User: The target is the bacterial chemotaxis protein CheW.

Target sequence: MSAENVMTADCINNRNTQAPSDSEGKKQAETERFKFITFLLNGEHYAIDITSVYEIVIMPEITPVPNTPFYIMGVINLRGNIIQIVDMRLKLSMPFKKYDDKTCIVIIKAGGSTVGIVVDRVMEVISESADKIEEPPAFGLKVDTGYIKGIVKIGGTIKFILNFDTVFKDSGVENPDDNE

Starting minibinder: PSPEELIEEFIRLLEELIEELGDLNPEVVRALRIVLERAKEDPEFYGRILAEGRGLNPYQMAERLSRNYPEFPDEFVVDFATAYAFVKAKLQQ

Predicted structure:
């Protein structure tokens, strides 16, 4: 279990940028590449830009907090930082799932705040060029289309890229700098 | 509120949610219908569950049900926690 947690955390290692120079010259805007961490919610694949992810941890003990929205499961203490924990299934109007040994918390930056999202399982890191990120379909999604900023088709699966700023806009997860 | 008041409200809100969600969220509606039928069949029992779990979030409610009622299938605990979460969401509107 602890080894799996360490390997998962190592997957957060930044964009596809490395110490090497821009030796290939200036890339055109349509060829910019993005890296995503993918995860499962209710049998479907979702993605978040890796630059928004601080780390991934296995389910620790969650400390309940009274008088919170129904999708807030409580807080955790991560190395002295108190982080709110959001159940993403509930936040996205999906059925609840009991947490098991595949359940993870992804610590993310959303709207200038740090929050932990509970997901069914973390999958892999993917890399895709900007011109292959497609607009989400207008209908047929289980999730509000306003929460989806794009889709990526890789390995025979569709990955829905979540816009966590939009997802948490009304959630009480406030950005102190949200007044710009 | 009494257990009787809690279960009466819970049943009413479940019926409203089922109508509101309809075909748009069939997995959730299925869970709500299962829980609604059970709640109507034994309102005193489920009213006590709601009263004893007052203030719990859905994760805590699922854990409490699994611990205190091990005879419940996991599927039902999940369905109940789903229904509980959606009712709480509606109350928080």
């Amino acid at each position: 279990m602890s080894a799996e947690n360490v390997m998962t955390a190592d997957c957060i290692n930044n964009r596809n940028t490395q110490a090497p120079s821009d030796s290939e010259g200036k890339k055109q805007a349509e060829t910019e590449r993005f890296k995503f961490i993918t995860f499962l919610l209710n049998g479907e694949h979702y993605a978040i830009d890796i630059t928004s992810v601080y780390e991934i941890v296995i389910m620790p003990e969650i400390t309940p907090v009274p008088n919170t929205p129904f999708y807030i499961m409580g807080v955790i203490n991560l190395r002295g930082n108190i982080i709110q924990i959001v159940d993403m299934r509930l936040k996205l109007s999906m059925p609840f799932k009991k947490y098991d040994d595949k359940t993870c918390i992804v610590i993310i930056k959303a709207g200038g705040s740090t929050v932990g999202i509970v997901v069914d399982r973390v999958m892999e890191v993917i890399s895709e060029s900007a011109d292959k990120i497609e607009e989400p379909p207008a209908f047929g999604l289980k999730v509000d289309t306003g929460y989806i900023k794009g889709i990526v088709k890789i390995g025979g699966t569709i990955k829905f890229i979540l816009n966590f700023d939009t997802v948490f806009k009304d959630s009480g997860v406030e950005n102190p700098d949200d007044n710009e | 509120p009494s257990p009787e008041e809690l279960i009466e409200e819970f049943i009413r809100l479940l019926e409203e949610l089922i109508e509101e969600l309809g075909d748009l969220n069939p997995e959730v509606v299925r869970a709500l219908r299962i829980v609604l039928e059970r709640a109507k069949e034994d309102p005193e029992f489920y009213g006590r569950i709601l009263a004893e779990g007052r203030g719990l979030n859905p994760y805590q409610m699922a854990e409490r049900l699994s611990r205190n009622y091990p005879e419940f299938p996991d599927e039902f605990v999940v369905d109940f926690a789903t229904a509980y979460a959606f009712v709480k969401a509606k109350l928080q509107q």

Model: Every structure and binding outcome here comes from computation, not from experiment.

User: The first candidate is E27F/D74W. Binder E27 hydrogen-bonds to target N42 and forms a salt bridge with K142, while binder D74 forms one with target K98. What happens?

Model: Predicted affinity decreases sharply, and no reliable binding arrangement emerges. Two acids facing lysines become bulky aromatics, which probably suit these polar sites poorly, though either replacement could be responsible.

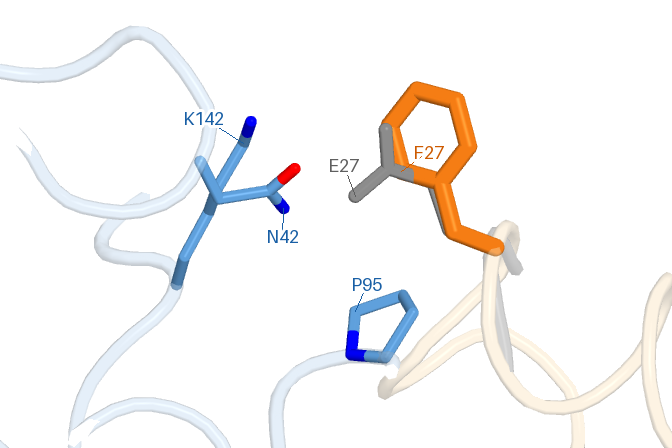
E27F overlaid on the earlier design's pose near N42, P95 and K142, with the old side chain gray, the new one orange and target residues blue. These views use one predicted model apiece and draw its polar contacts as dashes; the text goes by what most predictions agree on, which may be fewer bonds.

User: What about P58I/K88R? Binder P58 rests against target L90, and binder K88 only grazes target F70.

Model: The pair is predicted to be harmless, but no more. I58 touches target F96 as well as L90, and R88 lies against F70. The added contact brings no clear gain, so the starting design remains the current lead.

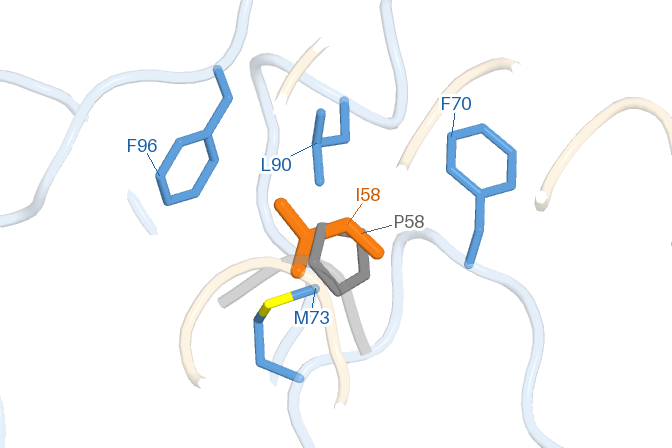
P58I with target F70, M73, L90 and F96.

User: And E27Y/Y59F? Binder E27 has its polar links to target N42 and K142, and binder Y59 sits against target M73, F96 and Y99.

Model: The modelled interface deteriorates badly, leaving no trustworthy pose. Y59F removes only a hydroxyl, so I suspect the ring at position 27, but the two effects cannot be separated.

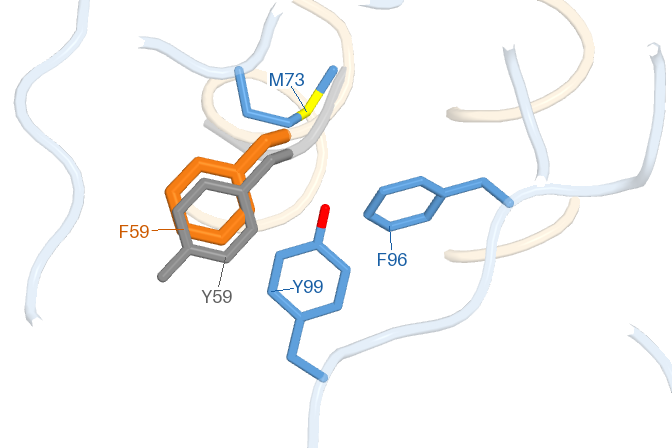
Y59F with target M73, F96 and Y99.

User: In N25F/F86D, both binder positions meet target S93: N25 hydrogen-bonds to its backbone and F86 leans on it. How does that fare?

Model: It underperforms in silico by a wide margin. F25 touches S93 but cannot make the hydrogen bond, and D86 has no lasting target contact. Exchanging polar and nonpolar character at both sites probably costs both a bond and a packing surface.

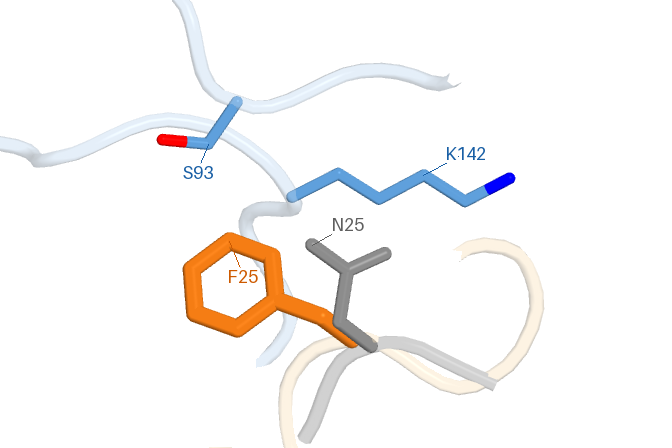
N25F with target S93 and K142.

User: Next is V78Y/F86I. Binder V78 contacts target K98, and binder F86 contacts target S93.

Model: This is predicted to destabilize the complex considerably. Y78 reaches target F96 and K98, I86 still meets S93, and binder P58 gains target F70. However, binder S66 and D74 lose their polar links to K98, and binder Q92 loses its bond to the target T68 backbone. The tyrosine may crowd the lysine's surroundings.

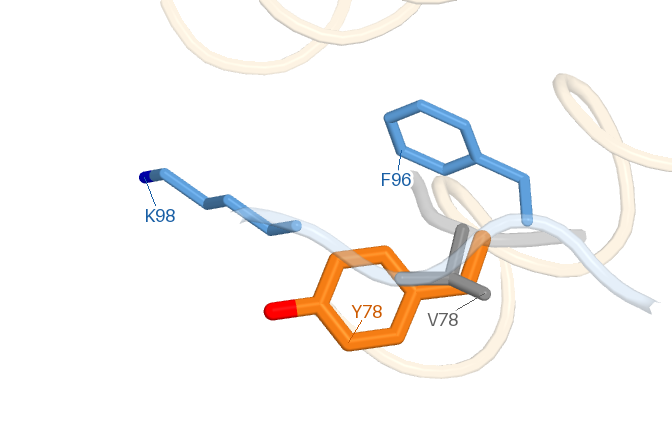
V78Y with target F96 and K98.

User: What does P58F/T82L do? Binder P58 touches target L90, while binder T82 touches target P95 and hydrogen-bonds to the F96 backbone.

Model: Predicted affinity decreases steeply, and the binder finds no dependable placement. Leucine lacks threonine's hydroxyl for that backbone bond, and phenylalanine may be too large at position 58.

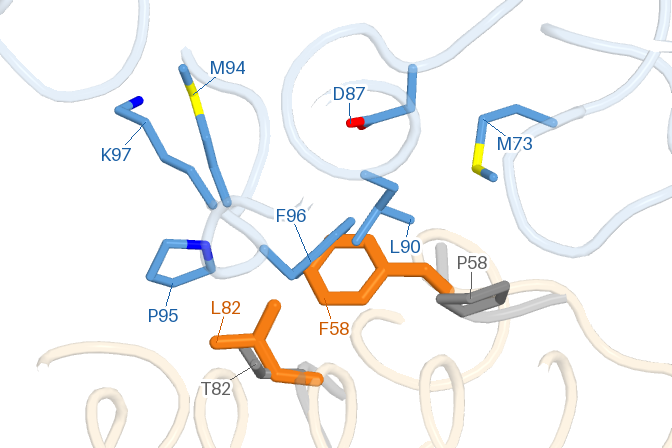
P58F/T82L overlaid on the earlier design's pose, near target residues including L90, P95 and F96.

User: How about Y59I/V78H? Binder Y59 lies against target M73, F96 and Y99, and binder V78 against target K98.

Model: The pair is predicted to be very harmful, with no credible pose to inspect. Isoleucine may be too short to cover the tyrosine's patch, and histidine again puts a ring beside K98.

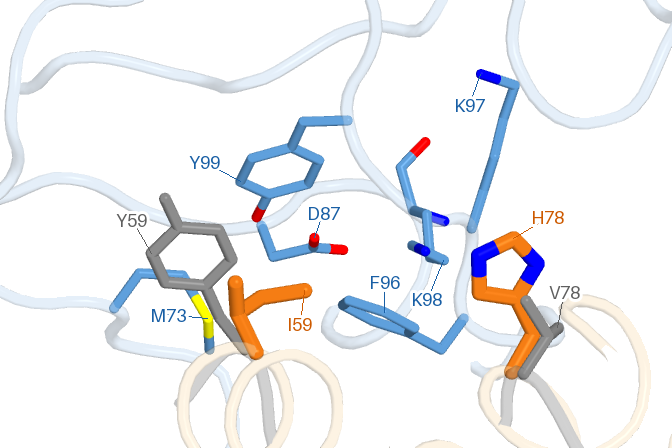
Y59I/V78H overlaid on the earlier design's pose, near target residues including M73, F96, K98 and Y99.

User: Then comes E8R/K88L. Binder E8, in the first helix, makes no steady contact with CheW, and binder K88 just brushes target F70.

Model: The modelled interface improves, and this candidate becomes the current lead. R8 stays off the target, while L88 settles against F70. Arginine also reached that ring without a gain, so leucine's nonpolar character may be what matters, although R8 could contribute indirectly.

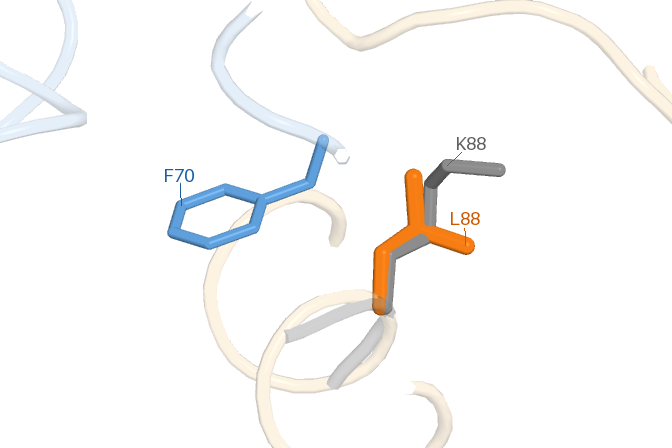
K88L with target F70.

User: On that background, what about E27R/V28A? Binder E27 now hydrogen-bonds to target N42, and binder V28 rests on target P95.

Model: Predicted affinity decreases greatly. R27 lies against N42 and bonds to both its side chain and backbone, but A28 hardly reaches P95, and binder Q92 loses its bond to target T68. Thinner nonpolar packing, or a positive charge near target K142, may outweigh the new bond.

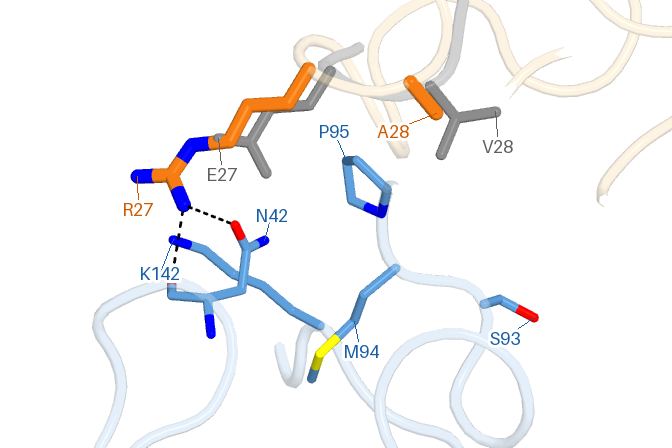
E27R/V28A with target N42, S93, M94, P95 and K142.

User: And D74E/A81P? Binder D74 forms a salt bridge with target K98, and binder A81 touches target F96.

Model: Predicted affinity is essentially unchanged, so the current lead stays. P81 keeps the F96 contact, but E74 leaves the target. Binder S66 and V78 also lose K98, and Y59 loses F96. New contacts from binder E27, V28 and P58 to target P95, M94 and M73, respectively, may compensate. The salt bridge appears dispensable here.

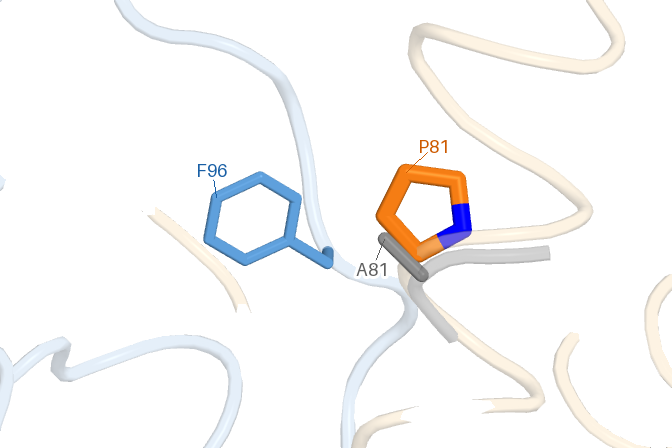
A81P with target F96.

User: What happens with P58M/F86L? Binder P58 meets target L90, and binder F86 meets target S93.

Model: The candidate underperforms severely in silico and has no convincing bound pose. Both replacements are nonpolar, so shape may be the issue. Position 58 tolerated isoleucine, whereas every candidate lacking F86 so far has suffered, which casts some suspicion on F86L.

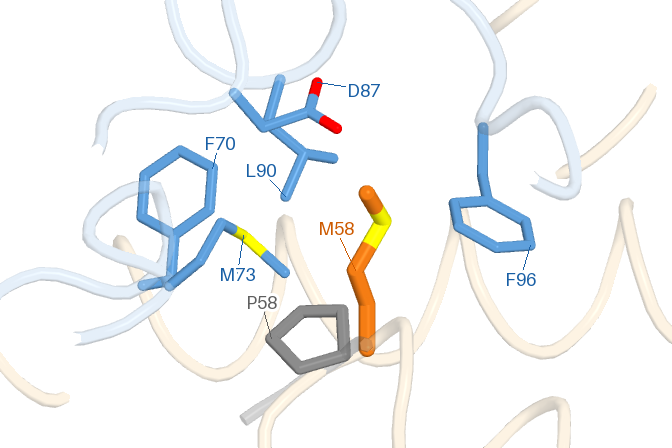
P58M with target F70, M73, D87, L90 and F96.

User: Consider V78F/Q92G. Binder V78 touches target K98. Binder Q92 hydrogen-bonds to the backbone of target T68 and F70 and lies against P69 and F70.

Model: The modelled interface deteriorates markedly. F78 still touches K98, but G92 has no steady contact, and new packing from binder P58 and A85 onto target F70 does not make up for it. Glycine gives up the side-chain bonds and may loosen the helix end; another ring at 78 may add to the cost.

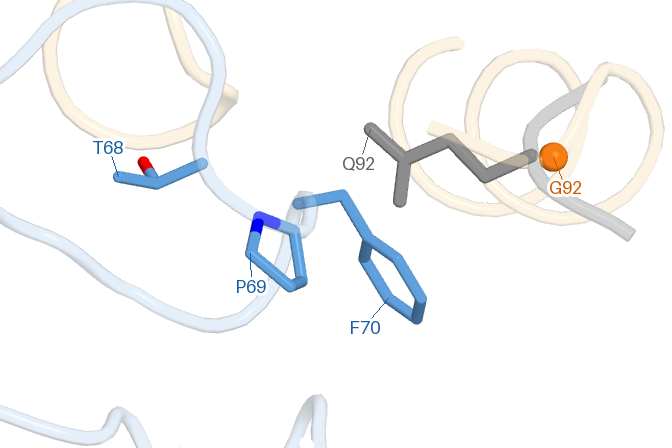
Q92G with target T68, P69 and F70.

User: How does V28T/F86Q do? Binder V28 sits on target P95, and binder F86 on target S93.

Model: It is predicted to destabilize the complex strongly. T28 only skims target S93, M94 and P95, and Q86 scarcely meets S93. Binder P58 gains target F96, but binder N25 loses its bond to the S93 backbone. This target loop seems to prefer nonpolar cover from these positions.

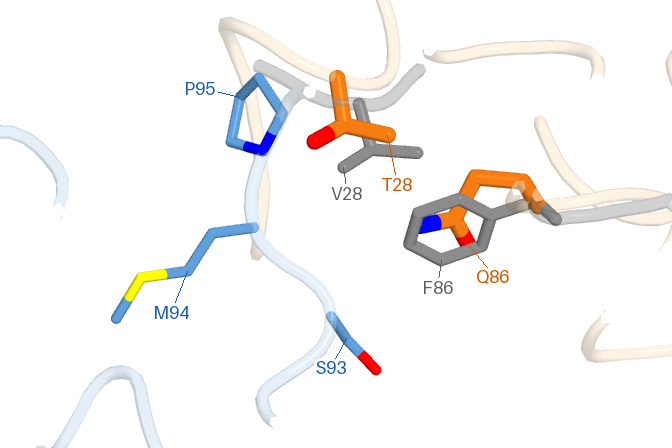
V28T/F86Q with target S93, M94 and P95.

User: What about F86Q/Q92M? Binder F86 touches target S93, and binder Q92 has its backbone bonds and packing along target T68 to F70.

Model: Predicted affinity decreases, though less steeply than with V28T/F86Q. Q86 again makes little contact, while M92 lies against target P69, F70 and Y71 without the hydrogen bonds. Binder P58 and A85 gain target F70, but A85 loses L90, and binder N57 loses its bond to the target M73 backbone. The extra packing apparently cannot repay these losses.

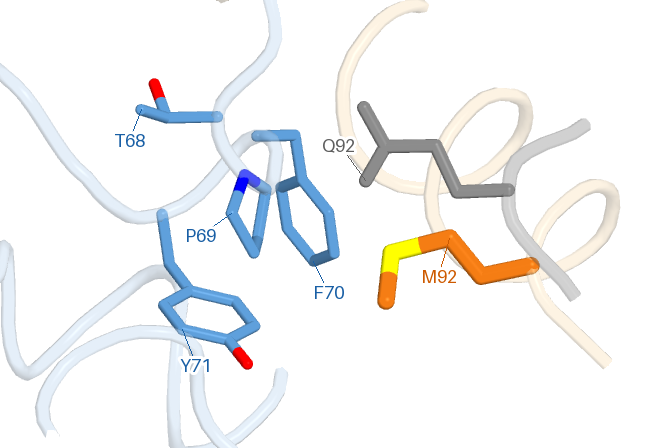
Q92M with target T68, P69, F70 and Y71.

User: Next is Y59R/V78N. Binder Y59 contacts target M73, F96 and Y99, and binder V78 contacts target K98.

Model: The pair is predicted to be helpful and joins E8R/K88L in the current lead. R59 keeps target F96 and Y99 and trades M73 for I62. N78 touches target K97 and hydrogen-bonds to the K98 backbone. Binder E27 adds target P95 and regains its K142 salt bridge, while binder V28 regains target M94. Arginine's long chain may suit the aromatic patch, and a compact amide may fit where rings did not, but neither replacement is tested alone.

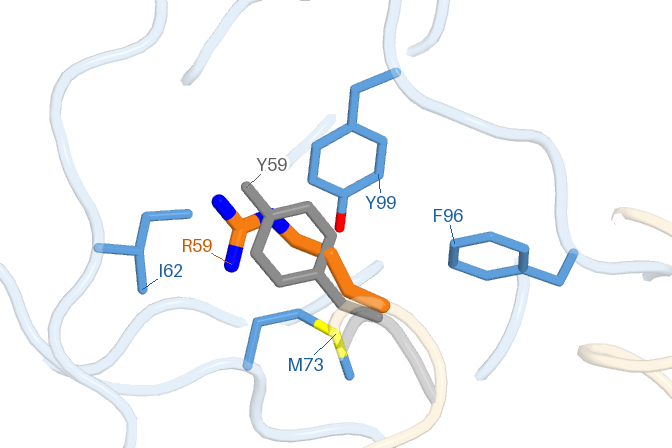
Y59R with target I62, M73, F96 and Y99.

User: And E27Q/V77A? Binder E27 now engages target N42, P95 and K142, and binder V77 touches target K98.

Model: These replacements are predicted to be harmless, without displacing the current lead. Q27 keeps the N42 bond and P95 contact but lacks the salt bridge. A77 barely reaches K98, while binder A62 gains that lysine and binder N78 gains target F96. A polar side chain of glutamate's size may matter more at 27 than the charge.

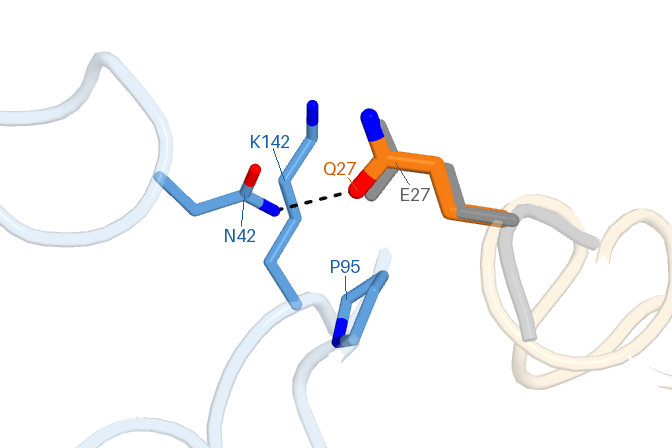
E27Q with target N42, P95 and K142.

User: What about R8E/F72L? Neither binder R8 nor binder F72, in a loop, has a steady target contact.

Model: The candidate performs about equally in silico, so the current lead stands. Both new residues stay off the target, and binder V28 loses target M94. Since restoring E8 costs little here, K88L probably drove the earlier gain, although F72L complicates the comparison.

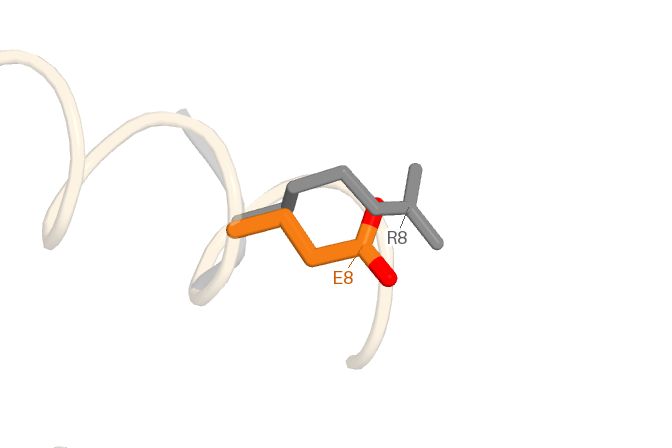
R8E, with no target residue close enough to be drawn.

User: Which design is best overall, and what does this target want?

Model: The best is E8R/Y59R/V78N/K88L, which far outperforms the starting design in silico and has a confidently modelled interface.

Final sequence: PSPEELIREFIRLLEELIEELGDLNPEVVRALRIVLERAKEDPEFYGRILAEGRGLNPRQMAERLSRNYPEFPDEFVNDFATAYAFVLAKLQQ

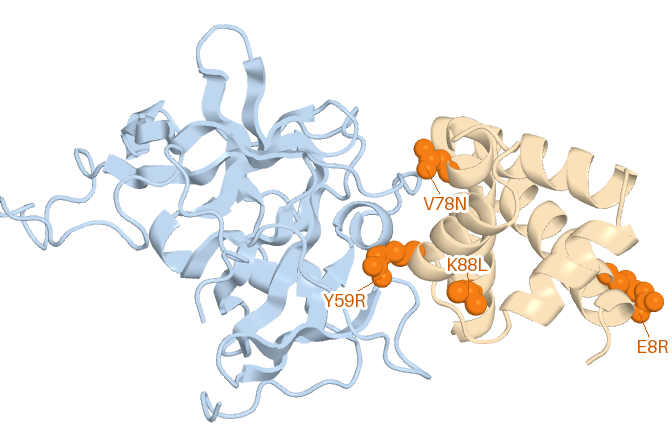
The whole final complex, with the target pale blue, the binder pale orange and side chains that differ from the start as orange spheres.

The predictions favor nonpolar packing combined with hydrogen bonds to CheW's exposed backbone. Along the target loop from S93 to Y99, they favor valine at binder position 28, phenylalanine at 86, and compact polar groups at 25, 78 and 82 that bond to the backbone of target S93, K98 and F96, respectively. Binder R59, paired with N78, suits the patch of target I62, F96 and Y99. Around target F70, they favor leucine at binder 88 and glutamine's backbone bonds at 92. Binder 27 accepts glutamate or glutamine facing target N42, and 58 accepts proline or isoleucine against target L90. The salt bridges from binder 27 and 74 each seem optional.

Because all replacements come in pairs, individual preferences remain inferences. With that caution, the predictions argue against rings at binder 27, 74 or 78, arginine at 27, shrinking V28 or making it polar, replacing F86, and giving up the backbone bonds made by N25, T82 or Q92.